# Side-chain swaps in a minibinder for a Shewanella STAS/SEC14 domain-containing protein

Target sequence: MVSLSFGCTINHLDSNIAEVIVDSGVELSIEMVEELDNYLKGFYPHDFALLVNKKNKYTYTYEAQLCLASLEHQRALAILYHDLQNEHIPPLLSQRVALDNINVKIFPATKLGQNSAINWLKDILSKTA

Starting binder, 63 residues: MSEREREAKRLFDFLYLFQKPNFRKKGGLKKFIRAIIVAKEKLKMGYPVEEVKRIALKILNSN

Backbone model:
């Protein structure tokens, strides 16, 4: 478990999967995305995937959203939602998924949902390797 | 939301949607991030949008 200075915790779940938890109240900037990218590419010189656990409420700047799911060597993004009424991909990210063939999927933040997310990430990584 | 912020969003959309940076290529994301950061600073300084666009494109297309 590693905490970055801007209020982000990273848990390395597997040789090619990392969990990201952003602190409550953070506005994720493009500079913070750069810091995350630099950190993760140091640990994953190969293809990897992210599991974003949205247990806390945080926001993004518009320009940071343009980089989501697209870190260097990143092949997939699974999102764990804790709100039962927020089970869809945000419109901006959905547009990027359609345009750029980005592997993004939403899962409920339950034990089964997290297991399904990890299995999906592994499936994507096996196909892109 | 201010007009300056709205201009910035349109420029960022242009850089992403029309230039279609290759984030899978080594350094592709880094160039995009640098282009956006410089564009933000130049807009904040009051540069005309067309000049900021040219500066950002030069960064995005650099080697």

The site on this STAS/SEC14 protein mixes greasy and aromatic side chains (Ile30, Tyr62, Leu66, Cys67) with acidic ones (Glu31, Glu34, Asp37, Glu63, Asp100), beside a loop spanning Ala69 to Gln74. The binder meets it with two helices and their connecting loop.

Every structure and binding effect here is computed, with none measured in a laboratory. Each step modifies the working design, meaning the best so far, and only improvements carry forward.

## Step 1: Asparagine in place of Arg34

Arg34, on the binder's second helix, only grazes the target's Glu34. Does asparagine make a poorer binder?

Result: No, predicted binding is equivalent. Asn34 has no lasting contact, and there was probably little to lose.

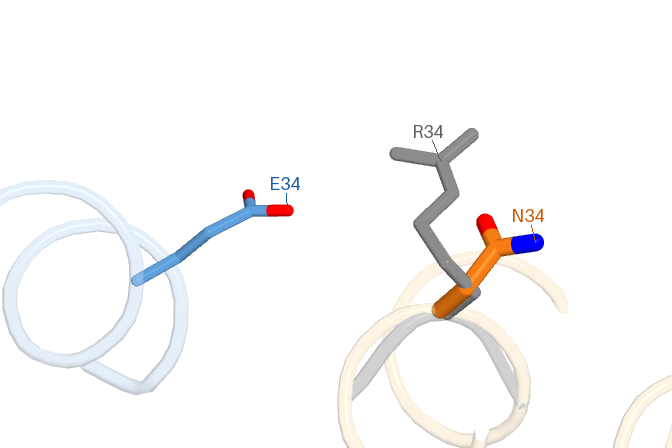
Asparagine (orange) in place of Arg34 (gray), with the target's Glu34 (blue). The close-ups each come from a single predicted structure, whose polar contacts are dashed; some don't hold up in repeat predictions, and the text doesn't count them.

## Step 2: Asparagine in place of Tyr16

Tyr16, on the first helix, rests against the target's Leu66 and Arg96 and hydrogen-bonds to Arg96 and Asp100. Is the swap affinity-enhancing, affinity-reducing or neutral?

Result: Affinity-reducing, by prediction. Asn16 touches only Leu66, and is probably too short to reach tyrosine's hydrogen-bond partners.

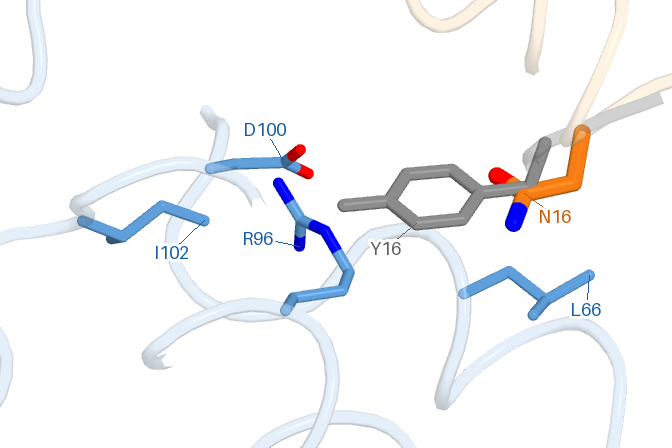
Asparagine in place of Tyr16, with target Leu66, Arg96 and Asp100.

## Step 3: Arginines in place of Ile33 and Lys40

On the second helix, Ile33 touches the target's Ile30 and Glu34, while Lys40 forms salt bridges with its Glu31 and Glu63. Do two arginines improve binding?

Result: No, modelled binding is neither better nor worse. Arg40 keeps both bridges, and Arg33 pairs with the target's Glu34 and Asp37. The binder's Phe23 and Leu29 lose some contacts, perhaps cancelling the gain.

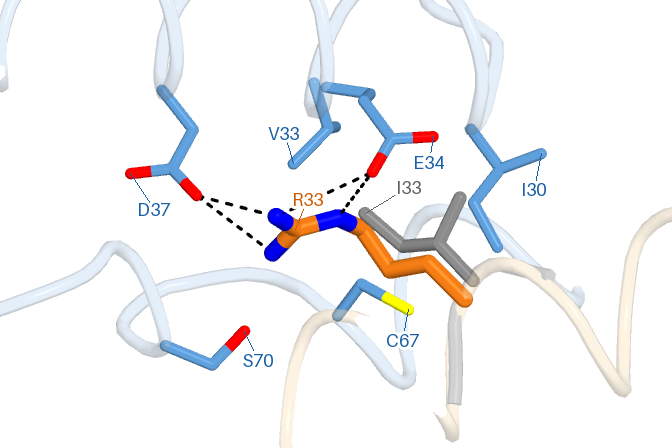
Arginine in place of Ile33, with target Ile30, Glu34, Asp37 and Cys67.

## Step 4: Arginine in place of Lys9

Lys9, on the first helix, leans on the target's Tyr62. Would the arginine variant outcompete the working design?

Result: Yes, it is predicted to, and Arg9 carries forward. Its partner is still Tyr62, so the contacts alone don't explain the gain. Arginine's flat guanidinium group may sit better against an aromatic ring.

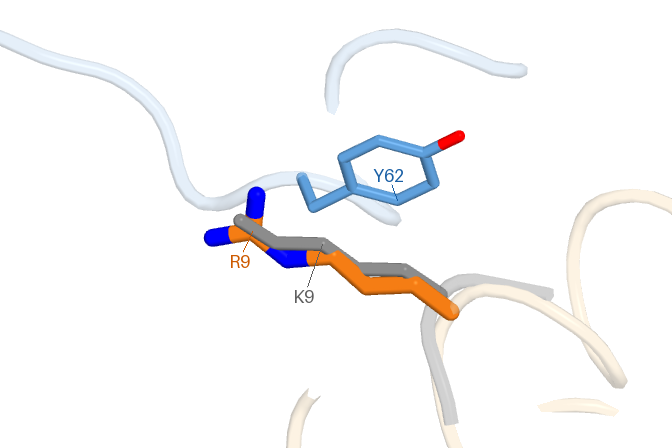
Arginine in place of Lys9, with target Tyr62.

## Step 5: Aspartate in place of Tyr16, asparagine in place of Phe23

Tyr16 reaches the target's Leu66, Arg96 and Asp100. Further along the helix, Phe23 meets the target's Cys67 and Ser70. Can we swap both without losing binding?

Result: No, predicted binding drops sharply, and the binder cannot be placed reliably. Losing two aromatic rings and putting an acid near Asp100 could both contribute.

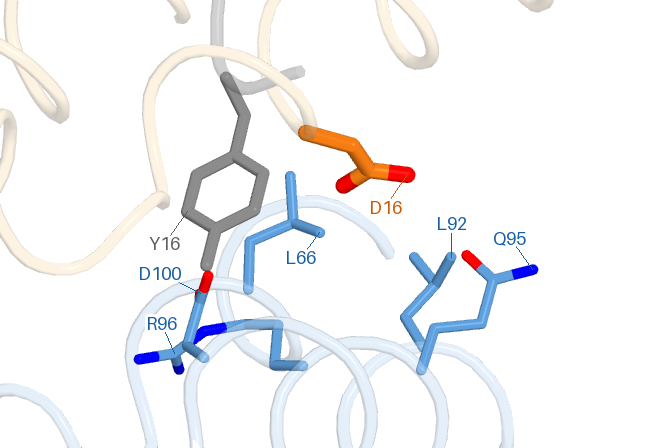
Aspartate in place of Tyr16, with target Leu66, Arg96 and Asp100.

## Step 6: Glutamate in place of Tyr16, arginine in place of Lys40

Tyr16 hydrogen-bonds to the target's Arg96 and Asp100, and Lys40 pairs with its Glu31 and Glu63. Is this variant a poorer binder?

Result: Yes, far poorer in the prediction, with no trustworthy bound arrangement. Neither swap is isolated, but the earlier losses at position 16 cast suspicion on removing tyrosine.

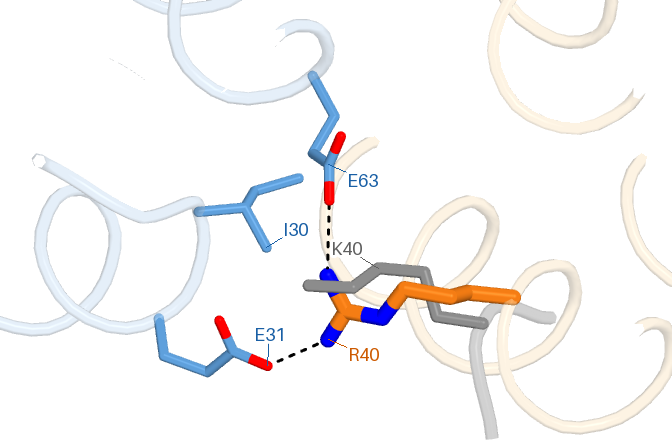
Arginine in place of Lys40, with target Ile30, Glu31 and Glu63.

## Step 7: Lysine in place of Arg10

Arg10, on the first helix, has no regular partner on the target. Does lysine raise affinity, lower it or leave it alone?

Result: Computed affinity is about the same. Lys10 also stays clear of the target. A salt bridge appears between the binder's Lys20 and the target's Asp100, without evident benefit.

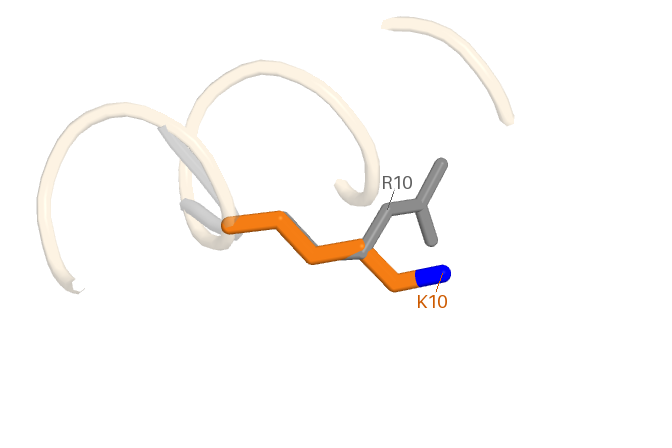
Lysine in place of Arg10, with no target residue near enough to draw.

## Step 8: Lysine in place of Ile37

Ile37, on the second helix, lies against the target's Ile30 and Glu31. Is lysine an improvement?

Result: Yes, a predicted improvement, and Lys37 joins the working design. It gives up Ile30, keeps Glu31 and forms a salt bridge with the target's Glu34. A positive charge plausibly suits this acidic patch, though the binder's Lys20 also pairs with Asp100 on the target.

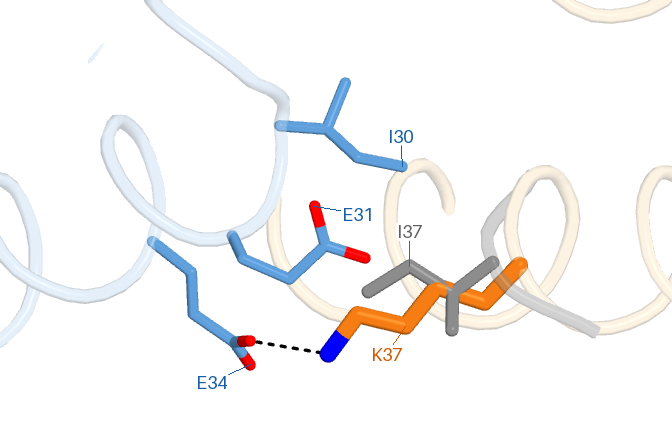
Lysine in place of Ile37, with target Ile30, Glu31 and Glu34.

## Step 9: Isoleucine in place of Phe12

Phe12, on the first helix, contacts the target's Tyr62 and Glu63. Would this variant outcompete the working design?

Result: Plausibly not, as they are modelled as evenly matched. Ile12 retains Tyr62, and the binder's Arg24 gains contacts with the target's loop. The ring seems dispensable.

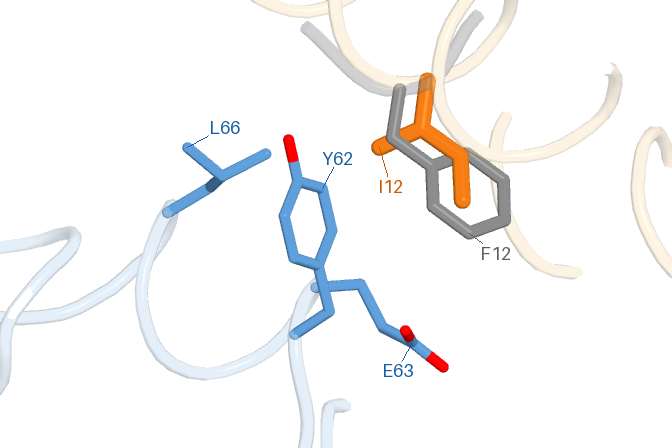
Isoleucine in place of Phe12, with target Tyr62, Glu63 and Leu66.

## Step 10: Glutamate in place of Ile33

Ile33 sits against the target's Ile30 and Glu34. Can glutamate go here without costing binding?

Result: No, binding is expected to drop. Glu33 keeps both contacts, but its negative charge lies near the target's Glu34 and Asp37, which probably repel it.

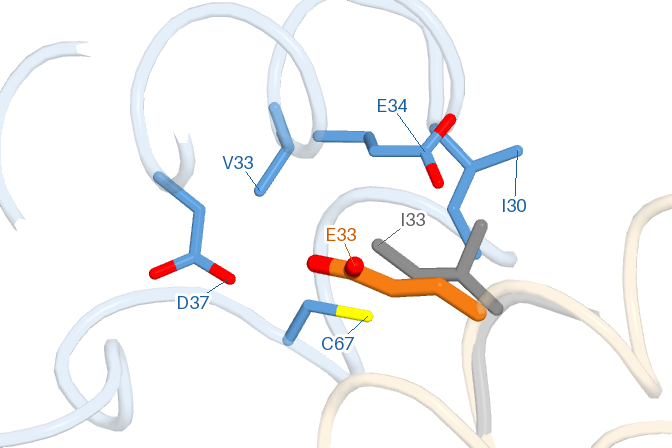
Glutamate in place of Ile33, with target Ile30, Glu34 and Asp37.

## Step 11: Serine in place of Arg24

Arg24, in the binder's loop, touches the target's Arg75, another positive residue. Does serine make a poorer binder?

Result: No, an equivalent one by prediction. Ser24 holds no persistent contact, so relief from repulsion may balance the lost packing.

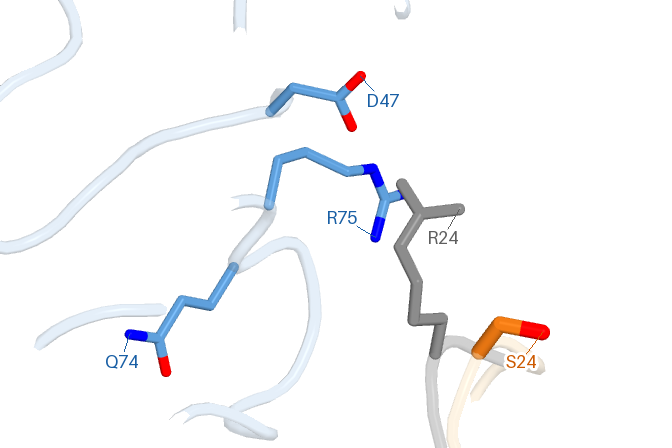
Serine in place of Arg24, with target Asp47, Gln74 and Arg75.

## Step 12: Lysine in place of Ile33

Ile33 offers a branched hydrocarbon to the target's Ile30 and Glu34. Is lysine affinity-enhancing, affinity-reducing or neutral?

Result: Strongly affinity-reducing, as computed. Lys33 touches the same residues but forms no salt bridge, and the binder's Leu29 loses contact with the target's Asp37. Partly burying an unpaired charge may be costly, whereas arginine found partners in step 3. The contacts don't fully explain so large a drop.

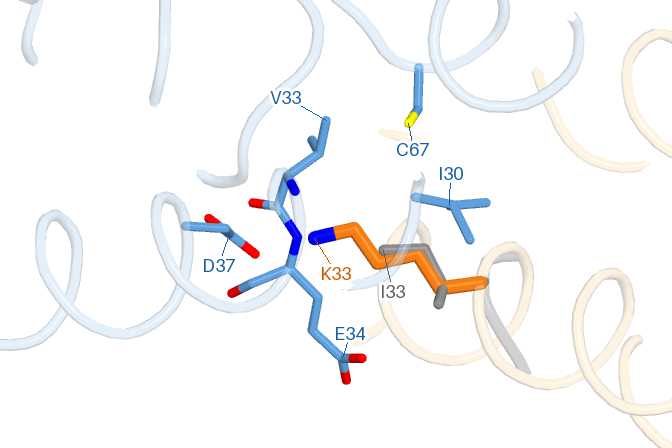
Lysine in place of Ile33, with target Ile30, Glu34 and Asp37.

## Step 13: Leucine in place of Arg9, tyrosine in place of Ile36

Arg9 meets the target's Tyr62, while Ile36, on the second helix, nestles against the target's Ile30 and Glu63. Does this pair improve binding?

Result: No, it is a large predicted regression. Both positions keep their partners and Tyr36 hydrogen-bonds to Glu63, but the binder's Lys40 loses its bridge to that glutamate. Crowding by tyrosine, loss of arginine or both could be responsible.

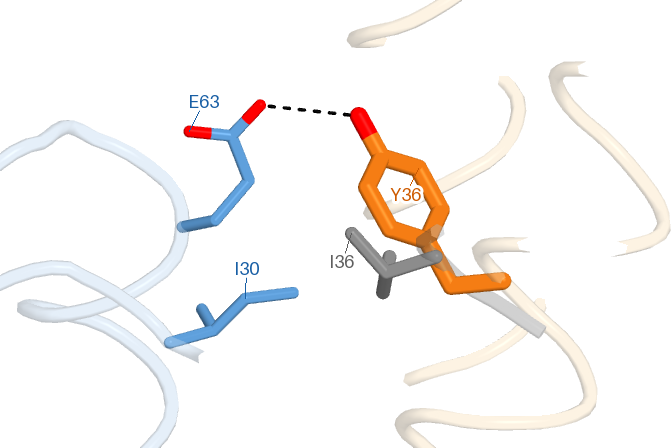
Tyrosine in place of Ile36, with target Ile30 and Glu63.

## Step 14: Leucine in place of Phe23, arginine in place of Lys26

Phe23 touches the target's Ser70, and Lys26, in the binder's loop, just brushes the target's Glu72. Would this variant outcompete the working design?

Result: Yes, it is expected to, and both swaps stay. Leu23 keeps Ser70 and Arg26 settles against Glu72. The binder's Arg24 now hydrogen-bonds to Ser70 and, backbone to backbone, to the target's His73. The loops may fit together better, though neither swap can be credited alone.

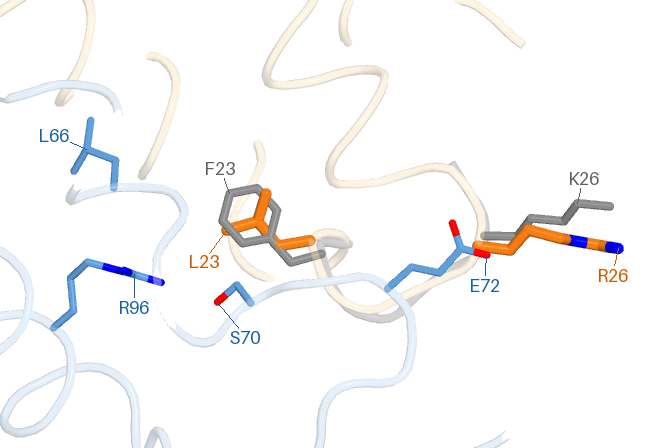
Leucine in place of Phe23 and arginine in place of Lys26, with target Ser70 and Glu72.

## Step 15: Threonine in place of Leu29

Leu29, early in the second helix, contacts the target's Asp37, Cys67 and Leu71. Can we use threonine without losing binding?

Result: Yes, predicted binding holds steady. Thr29 touches the target's Leu71 and Glu72 and hydrogen-bonds to its Ser70 backbone, perhaps offsetting lost packing. The working design keeps leucine.

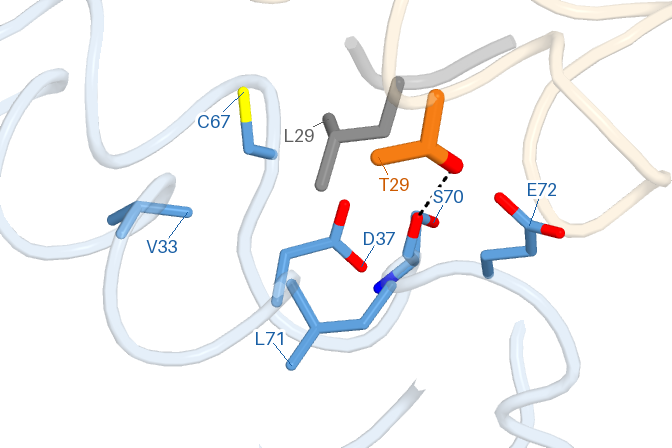
Threonine in place of Leu29, with target Ser70, Leu71 and Glu72.

## Step 16: Tyrosine in place of Ile33

Ile33 still rests on the target's Ile30 and Glu34. Does tyrosine make a poorer binder?

Result: Yes, predicted binding is poorer, even though Tyr33 adds contacts with the target's Val33 and Cys67 and a hydrogen bond to its Asp37. In the binder's loop, Arg24 changes partners and Arg26 leaves the target's Glu72, so the bulky ring may disturb the wider fit.

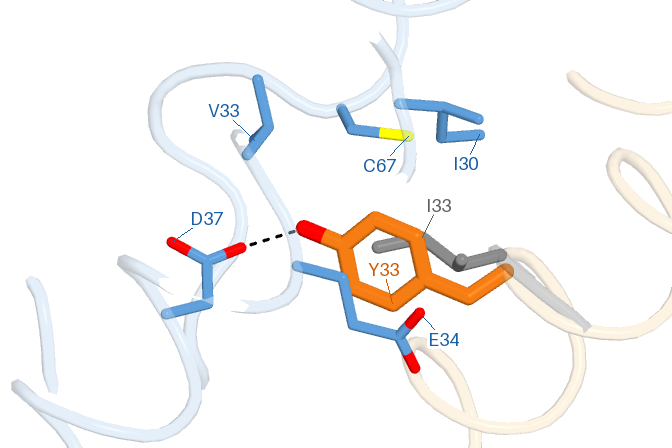
Tyrosine in place of Ile33, with target Val33, Asp37 and Cys67.

## The resulting design

The best sequence overall: MSEREREARRLFDFLYLFQKPNLRKRGGLKKFIRAIKVAKEKLKMGYPVEEVKRIALKILNSN

It carries Arg9, Leu23, Arg26 and Lys37, and is predicted to bind far better than the start.

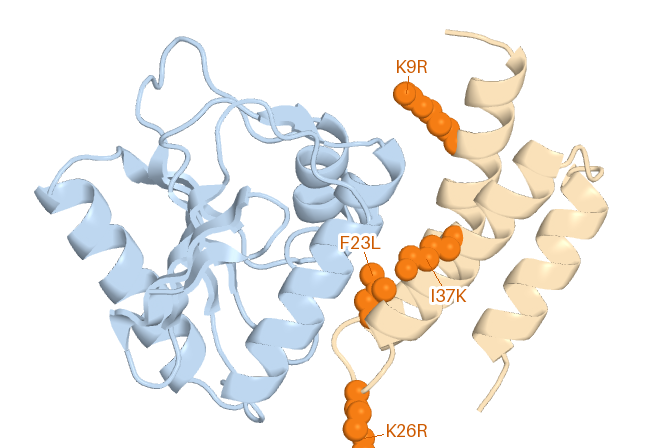
The final complex, with the target pale blue, the binder pale orange and side chains that differ from the start as orange spheres.

## What this target wants

On the binder's first helix, the predictions favor arginine at 9 against the target's Tyr62, and tyrosine at 16 to span its Leu66, Arg96 and Asp100. Position 12 accepts phenylalanine or isoleucine. Facing the target's loop, Leu23 and Arg26 are favored as a pair, while 29 takes leucine or threonine.

On the second helix, they favor a hydrophobic center with positive charge beside it. Ile33 and Ile36 cover the target's Ile30, and Phe32, never varied, covers its Leu66 and Cys67. Lys37 and Lys40 pair with the target's Glu34 and Glu63.

The predictions argue against asparagine or acids at 16, against glutamate, lysine or tyrosine at 33, and against combining Leu9 with Tyr36. Even at this acidic site, positive charge needs careful placement: lysine is favored at 37, where it finds a salt bridge, and strongly disfavored one helical turn away at 33, where it finds none.